Reshaping a nanobody against HPr kinase

The surface of HPr kinase covered by this nanobody was mostly helical: a hydrophobic patch rich in methionine, bordered by a loop bearing serine and threonine and by several charged side chains. No experiment was performed, so every structure and every change in binding described here is a model's prediction.

The target sequence, which may be one domain of the protein: MNEFQANGGSNGSHNGGAGNGADGGDGALRRELQIVNKRGLHARASAKFVMLAETFEADITVSRCGETVGGTSIMGLMMLAAAPGTSIEIAASGPQAQEAMEALSALVADRFGEGE

The starting nanobody, 122 residues long: QVQLQESGGGLVQAGGSLRLSCAASGTTFPIYEMGWYRQAPGKEREFVATIGSRGRINYADSVKGRFTISRDNAKNTVYLQMNSLKPEDTAVYYCAVVFIIPDADLDINIYWGQGTQVTVSS

Predicted starting complex, target first:
Amino acid sequence: MNEFQANGGSNGSHNGGAGNGADGGDGALRRELQIVNKRGLHARASAKFVMLAETFEADITVSRCGETVGGTSIMGLMMLAAAPGTSIEIAASGPQAQEAMEALSALVADRFGEGE
Amino acid sequence: QVQLQESGGGLVQAGGSLRLSCAASGTTFPIYEMGWYRQAPGKEREFVATIGSRGRINYADSVKGRFTISRDNAKNTVYLQMNSLKPEDTAVYYCAVVFIIPDADLDINIYWGQGTQVTVSS
């Protein structure tokens, strides 16, 4: 039953008028990350995420359950309420999108440096 | 002691505009993030807009293109210009500020205003 479900193949011409993140956007890297630290995306974890994201020349957004917030807002990230065992999607675009994605992925995997 | 004073709320017809202000006092430490949040009756508080110390702005999708956030660092004041208001924008609007103390464990200090009512009639 599942012969070709890629829908449109390699058509990447939908650019949203130079906008970032629209419909999985032109140039936007996307990655789903599981929250693995005991306290989830609480205030300090969110702060560490934002402080790291701001060091890159990249536009970062974070999504969960259909809600999207800016990756440079501590309060926005906290309001996603991402608990341990749930996932977030990170979208990155801009000159340092790749570096930002790798660093943010590593931070999340490292339990935001919390040891648990 | 940090104190937040919101102003600018009120009753307005749909399609109208309001400008909210929130002045922070009682500190000389730089404010890392300033923002606006809202809570409609029976709902949880939701994000509206934030602006960071380096000028990074974030908007909720529901307000993009209608609301504009700005800050005046000399006055420690954040503003929310709300245009094209809809009945769904009716809520108590809260100002919040975030301080990050860069000690060994990053102390995150968050202060909330008392809220200002915005009511948009149809």

Residues are numbered sequentially along each chain, not by an antibody scheme. At the start, the binder's framework residues Y37, F47 and W112 helped its CDR3 cover the target's M75, M78 and M79. Binder E33, T50 and N58 hydrogen-bonded to the target stretch from T72 to M75. Each design was made from the baseline, the best sequence up to that point, and compared with it.

With I100A+I110W engineered into CDR3, the target was predicted to find the binder a looser partner. Binder I100 had rested against the target's M51 and I74, whereas alanine only grazed M51. W110 met the same target methionines as isoleucine, M75 and M78, but the pose shifted and binder W112 lost M75. Either the smaller side chain or the bulkier one could have been responsible.

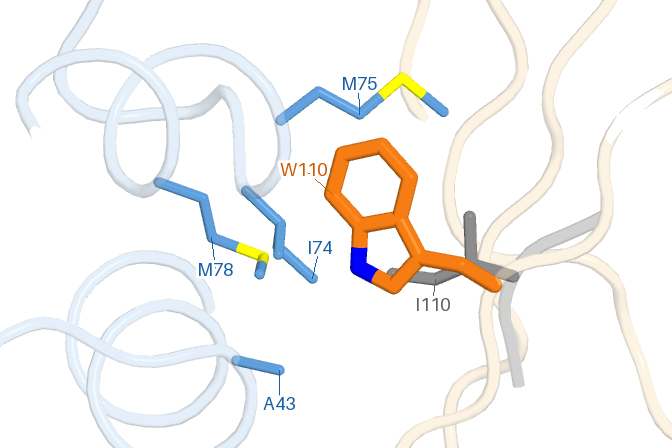
I110W beside target A43, I74, M75 and M78, with the old side chain in gray, the new one in orange and the target's residues in blue. In every panel, a dashed line is a polar contact in that particular model; the text follows the consensus of the predictions, so the two can differ.

In the model, E33L+I110F appeared to leave the binder far worse at binding, with no reliable pose. Binder E33, in CDR1, had hydrogen-bonded to the target's S73 and to the backbone of I74 and M75. A leucine side chain cannot make such bonds, which suggested a cause, although the phenylalanine replacing I110 in CDR3 may have contributed.

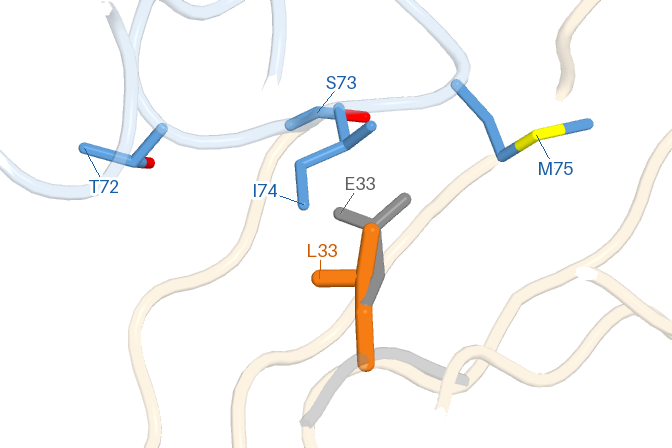
E33L near target T72, S73, I74 and M75, with the variant laid onto the earlier pose.

Relative to the baseline, R56Q in CDR2 probably bound about the same, by prediction. The arginine had formed a salt bridge with the target's D59 and a hydrogen bond to the backbone of its A58. Glutamine gave up both, bonded to target E54 instead and stayed against T72. The salt bridge therefore seemed replaceable.

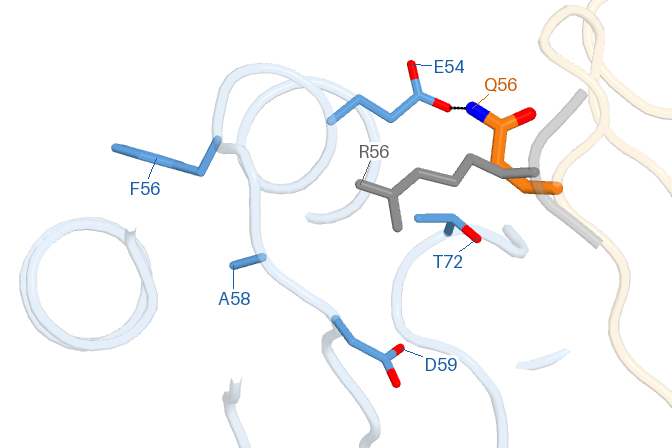
R56Q among target E54, A58, D59 and T72.

Once E33D was built in, the target was expected to find the binder a far looser partner, and the model could not place it with confidence. Aspartate keeps the negative charge but is one carbon shorter. Charge alone was evidently insufficient, and the carboxylate probably needed glutamate's reach to engage the target's S73 and the backbone of I74 and M75 together.

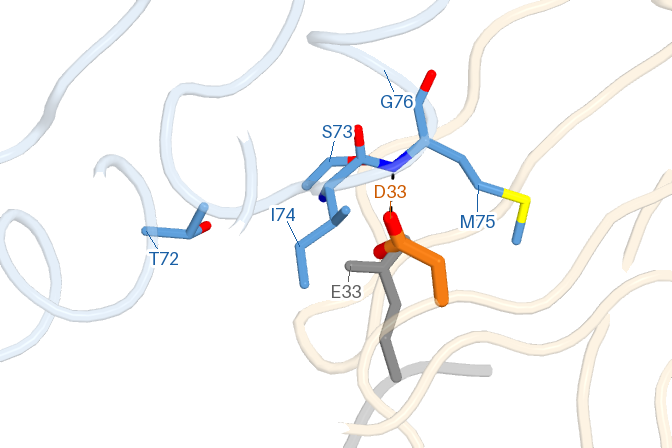
E33D beside the target stretch from T72 to G76.

G52T+R56S, both in CDR2, appeared to leave the modelled binder no better or worse at binding. T52 brushed the target's T72 and S73, where glycine had made no lasting contact, and S56 traded the arginine's contacts for a hydrogen bond to T72. In the shifted pose, binder D107 gained a salt bridge with target R44 while binder Y37 lost target M79, so gains and losses may have cancelled.

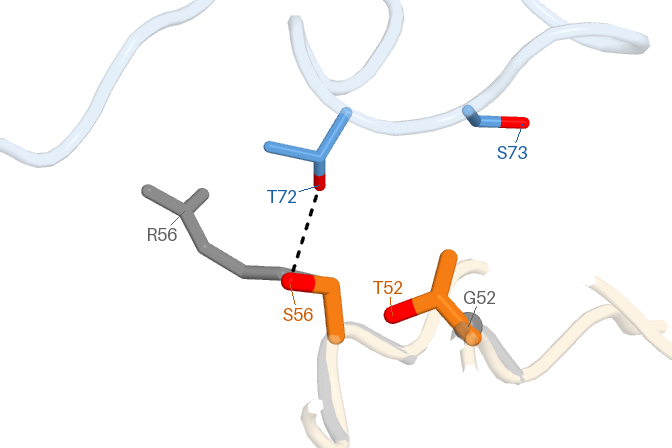
G52T+R56S near target T72 and S73, with the old binder laid onto the new pose.

Compared with the baseline, Y32L in CDR1 was predicted to bind better. The tyrosine had lain against the target's V50 and I74 and hydrogen-bonded to its E54, and leucine kept only the I74 contact. However, the binder resettled, bringing its E33 and A96 against target M75 and its N58 into a hydrogen bond with the backbone of target T72. The smaller side chain may have allowed a better overall fit despite some lost contacts. Y32L was carried forward as the new baseline.

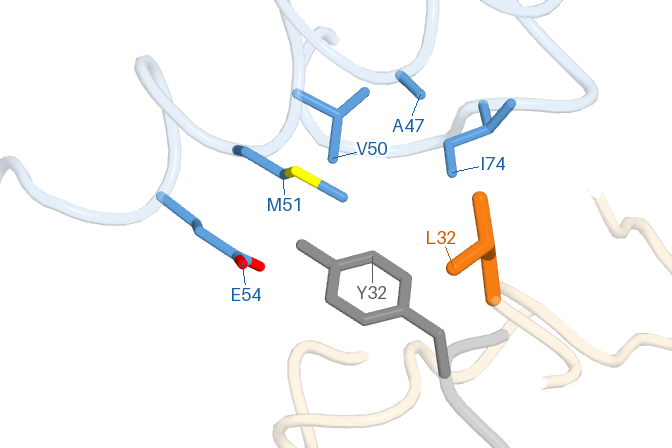
Y32L among target A47, V50, M51, E54 and I74.

With G52T alone engineered into this baseline, the target was predicted to find it a looser partner. The threonine made only glancing contact with target E54 and T72. The pose moved, and in CDR3 the binder's V98 lost target M78 while its I100 lost target A43 and R44. Those losses seemed to outweigh the contacts gained in this setting.

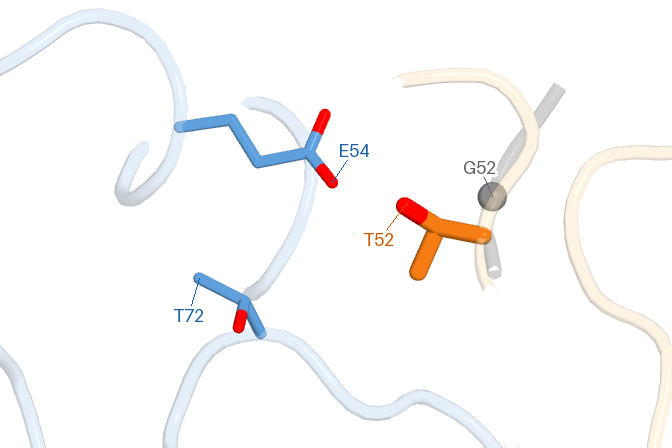
G52T beside target E54 and T72.

In the model, G35I+D105Q appeared to leave the binder worse at binding. In CDR1, I35 pressed against the target's M75, which glycine had hardly reached. In CDR3, the backbone hydrogen bond from position 105 moved from target R39 to R44. The binder adopted a different pose, so the added hydrophobic contact was no simple addition to the old interface, and neither replacement could be blamed alone.

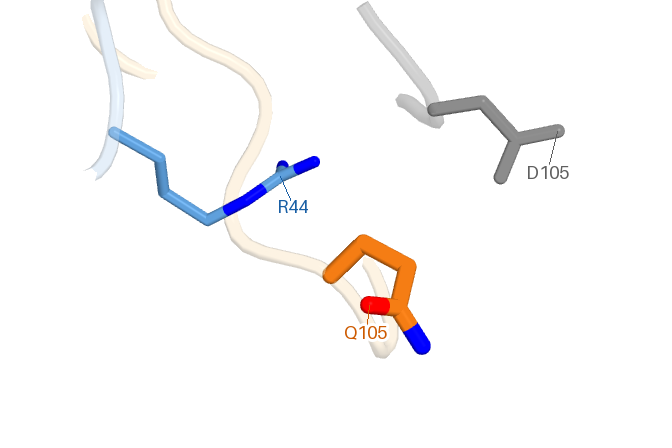
D105Q near target R44, with the old binder laid onto the new pose.

Against the baseline, R56S by itself was computed to bind about the same. In this background the arginine simply leaned on the target's E54 and T72, and serine replaced that with a hydrogen bond to E54. A shift in pose exchanged several other contacts. As with glutamine, the binder seemed to manage without a long, positive side chain here.

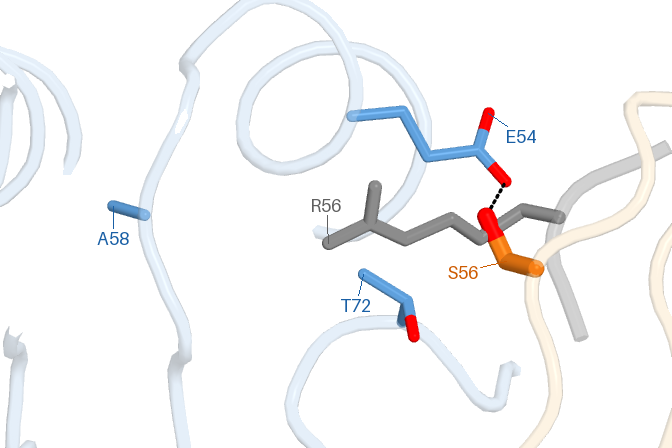
R56S among target E54, A58 and T72.

When E33Y+P102R was introduced, the target was expected to find the binder a far looser partner, and no dependable pose emerged. Tyrosine put a large ring where the binder's carboxylate had met the target's S73, I74 and M75. In CDR3, arginine added positive charge where proline had skimmed target R44. Both changes were plausibly unfavorable, and this design could not separate them.

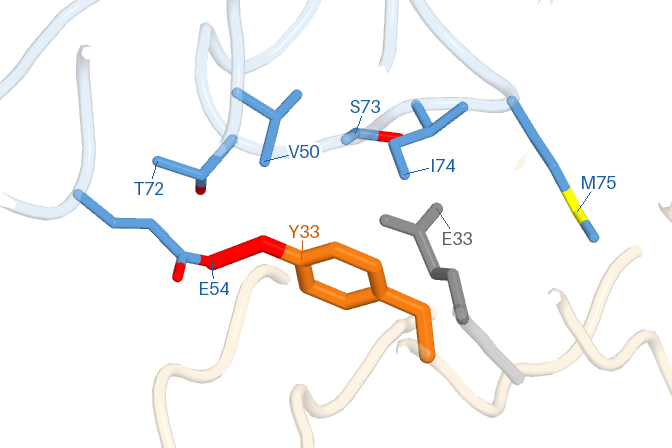
E33Y near target V50, E54 and the stretch from T72 to M75.

L106D in CDR3 appeared to make the modelled binder neither better nor worse at binding. Leucine had been at the fringe of the target's R39, and aspartate remained there without forming a salt bridge. Placing opposite charges near each other was not enough in this pose.

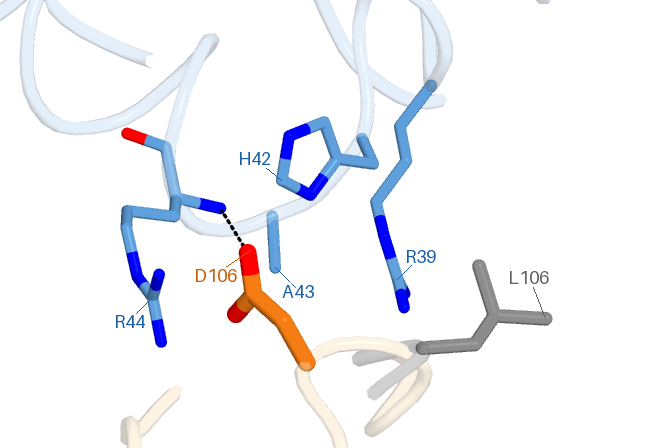
L106D near target R39, H42, A43 and R44.

Relative to the baseline, E33R+D103T was predicted to bind far worse, and its placement on the target was uncertain. Arginine donates hydrogen bonds, so it is poorly suited to backbone NH groups, the likely partners of binder E33 at target I74 and M75. Binder D103, in CDR3, had only brushed target R44, making position 33 the likelier cause, though this was not isolated.

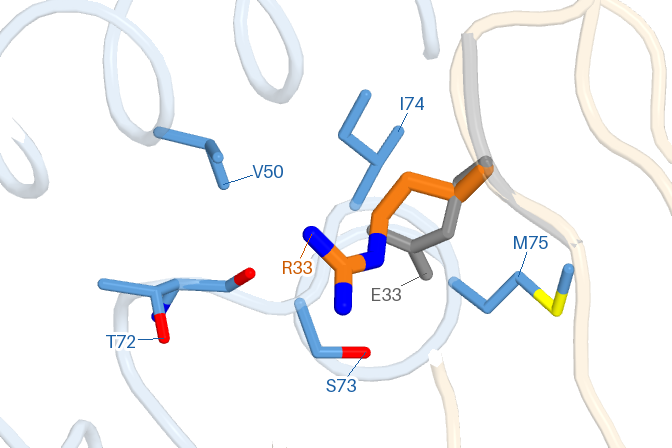
E33R near target V50 and T72 to M75, with the variant laid onto the earlier pose.

With E33F engineered in, the target was predicted to find the binder a far looser partner, with no trustworthy pose. This replacement came alone, so the loss belonged to binder position 33. Although the target's I74 and M75 have hydrophobic side chains, an aromatic ring apparently could not stand in for hydrogen bonds to their backbone and to S73.

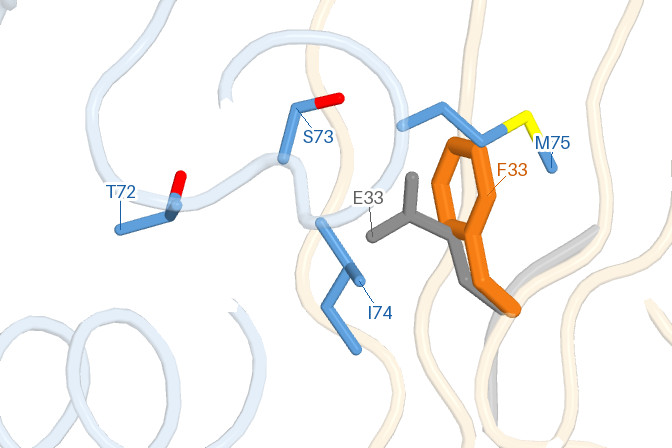
E33F beside target T72, S73, I74 and M75, with the variant laid onto the earlier pose.

In the model, R54S+P102V appeared to leave the binder worse at binding. The binder's R54, in CDR2, had formed a salt bridge with the target's E54, which serine reduced to a hydrogen bond. V102 lost the proline's faint contact with target R44, and nearby binder I100 left target A43. The lost charge pair, a less constrained CDR3, or both could have accounted for the result.

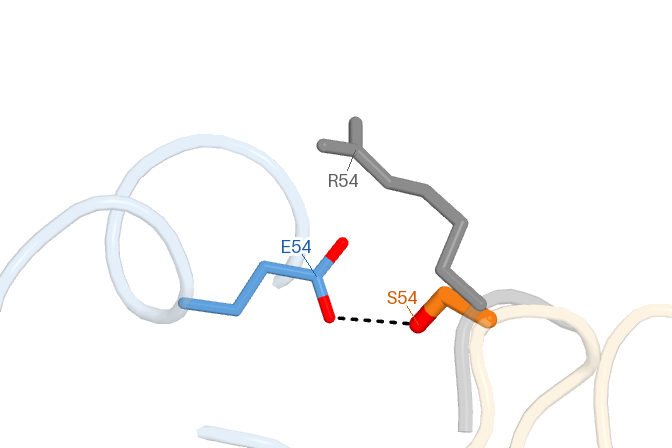
R54S beside target E54.

Compared with the baseline, R56S+L106D was expected to bind better. Binder S56 both hydrogen-bonded to the target's E54 and sat against it, while D106 now formed a salt bridge with target R39. Binder T50 also regained its hydrogen bond to target S73. Each replacement alone had made little difference on the same baseline, so the gain seemed to need the pair, perhaps because they steadied opposite edges of the site. Both joined Y32L in the baseline.

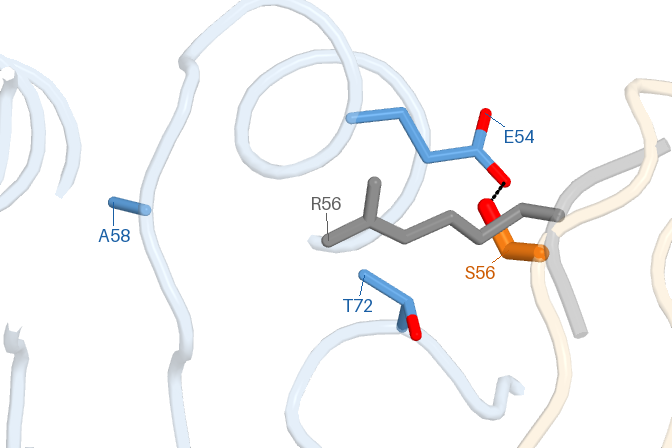
R56S with target E54, A58 and T72.

After E33T+D106E was built in, the target was predicted to find the binder a far looser partner, and the model reached no firm pose. Threonine can hydrogen-bond, but it lacks the charge and length with which binder E33 engaged target S73, I74 and M75. E106 kept the charge that had paired with target R39, on a longer side chain. Earlier designs pointed toward position 33, without clearing position 106.

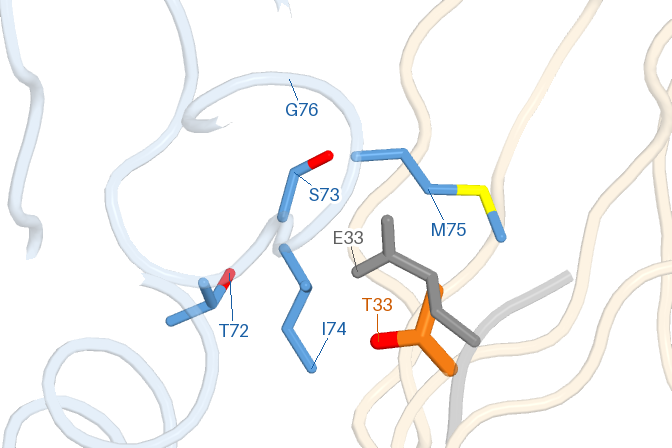
E33T beside the target stretch from T72 to G76.

G52T+S53L in CDR2 appeared to leave the modelled binder better at binding. The pose shifted and T52 hydrogen-bonded to the target's E54, while position 53 made no steady contact as either serine or leucine. G52T had earlier been neutral alongside R56S and unfavorable alone, in both cases without that bond. Its value may therefore have depended on its neighbors, and the contacts did not explain what L53 contributed. Both replacements entered the baseline.

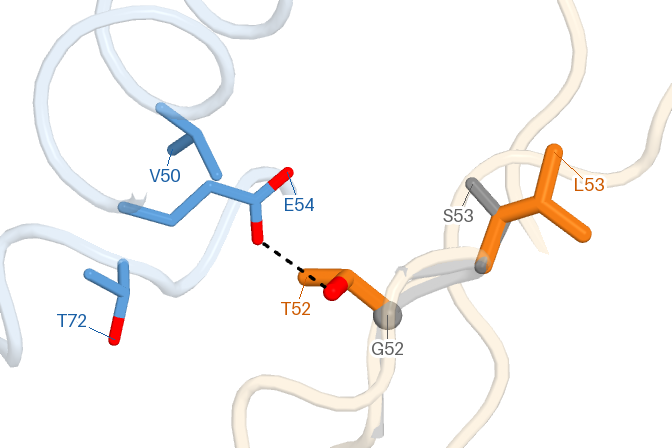
G52T+S53L near target V50, E54 and T72, with the old binder laid onto the new pose.

Relative to the baseline, E33D+A96Y was computed to bind far worse. Here a pose was available to inspect: D33 kept its hold on the target's I74 but lost the hydrogen bonds to S73 and the M75 backbone. Y96, in CDR3, touched target M75 as alanine had, while binder V98 lost that methionine. The tyrosine may have crowded the site, but the aspartate's reduced bonding agreed with the earlier result for E33D alone.

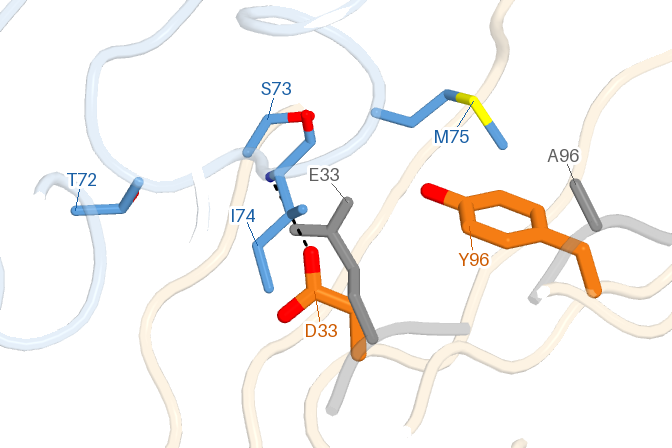
E33D+A96Y near target T72, S73, I74 and M75.

With A104W engineered into CDR3, the target was predicted to find the binder an essentially unchanged partner. Alanine had scarcely met the target's R44, and after a shift in pose W104 hydrogen-bonded to it through the binder's backbone. Such a bond does not use the indole ring, so the extra bulk seemed to add little, and the baseline stood.

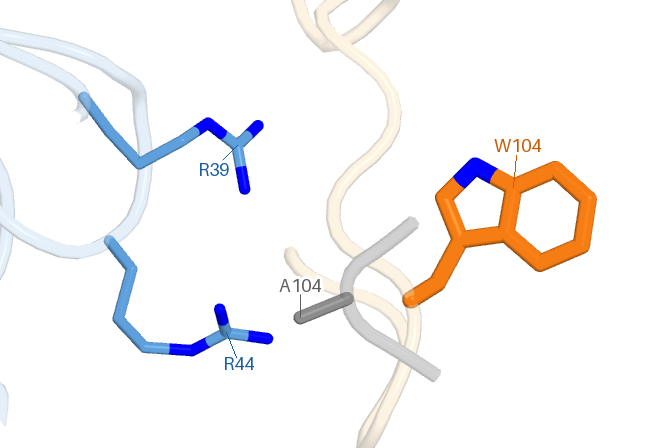
A104W near target R39 and R44.

The best design overall carried Y32L+G52T+S53L+R56S+L106D. It was predicted to bind far better than the starting nanobody, with a confidently modelled interface.

Its sequence: QVQLQESGGGLVQAGGSLRLSCAASGTTFPILEMGWYRQAPGKEREFVATITLRGSINYADSVKGRFTISRDNAKNTVYLQMNSLKPEDTAVYYCAVVFIIPDADDDINIYWGQGTQVTVSS

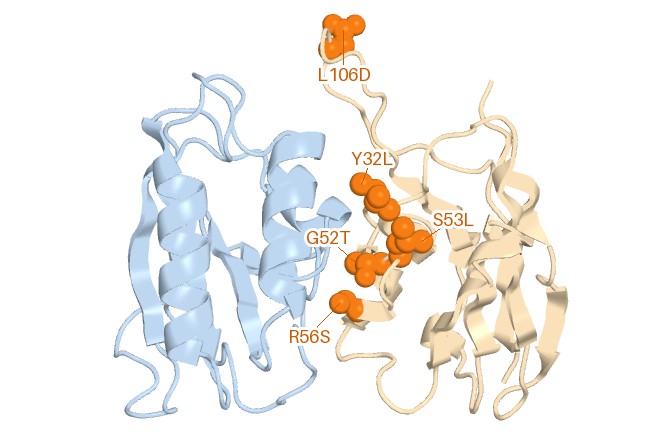
The final complex, with the target in pale blue, the binder in pale orange and side chains that differ from the start as orange spheres.

Above all, the predictions favored glutamate at binder position 33, bonded to the target's S73 and the backbone of I74 and M75, with binder T50 and N58 adding hydrogen bonds at target S73 and T72. Every design that replaced E33 fared far worse, including the single replacements with aspartate and phenylalanine. Beside this polar anchor, the target's M75, M78 and M79 were covered by hydrophobic side chains from binder Y37, A96, V98, I110 and W112, while binder I100 lay against target A43 and R44. Designs with added bulk at binder positions 35, 96 or 110 all lost ground, though always in company with another replacement.

Around the edge, the predictions favored leucine over tyrosine at binder position 32, and small hydroxyl side chains at 52 and 56 facing the target's E54, with binder R54 retained and L53 accompanying T52. Aspartate at binder position 106 helped together with S56, although its salt bridge to target R39 was not among the final design's contacts. These edge gains depended on context, so the predictions argued for judging replacements in combination, and against disturbing E33 or crowding the methionine patch.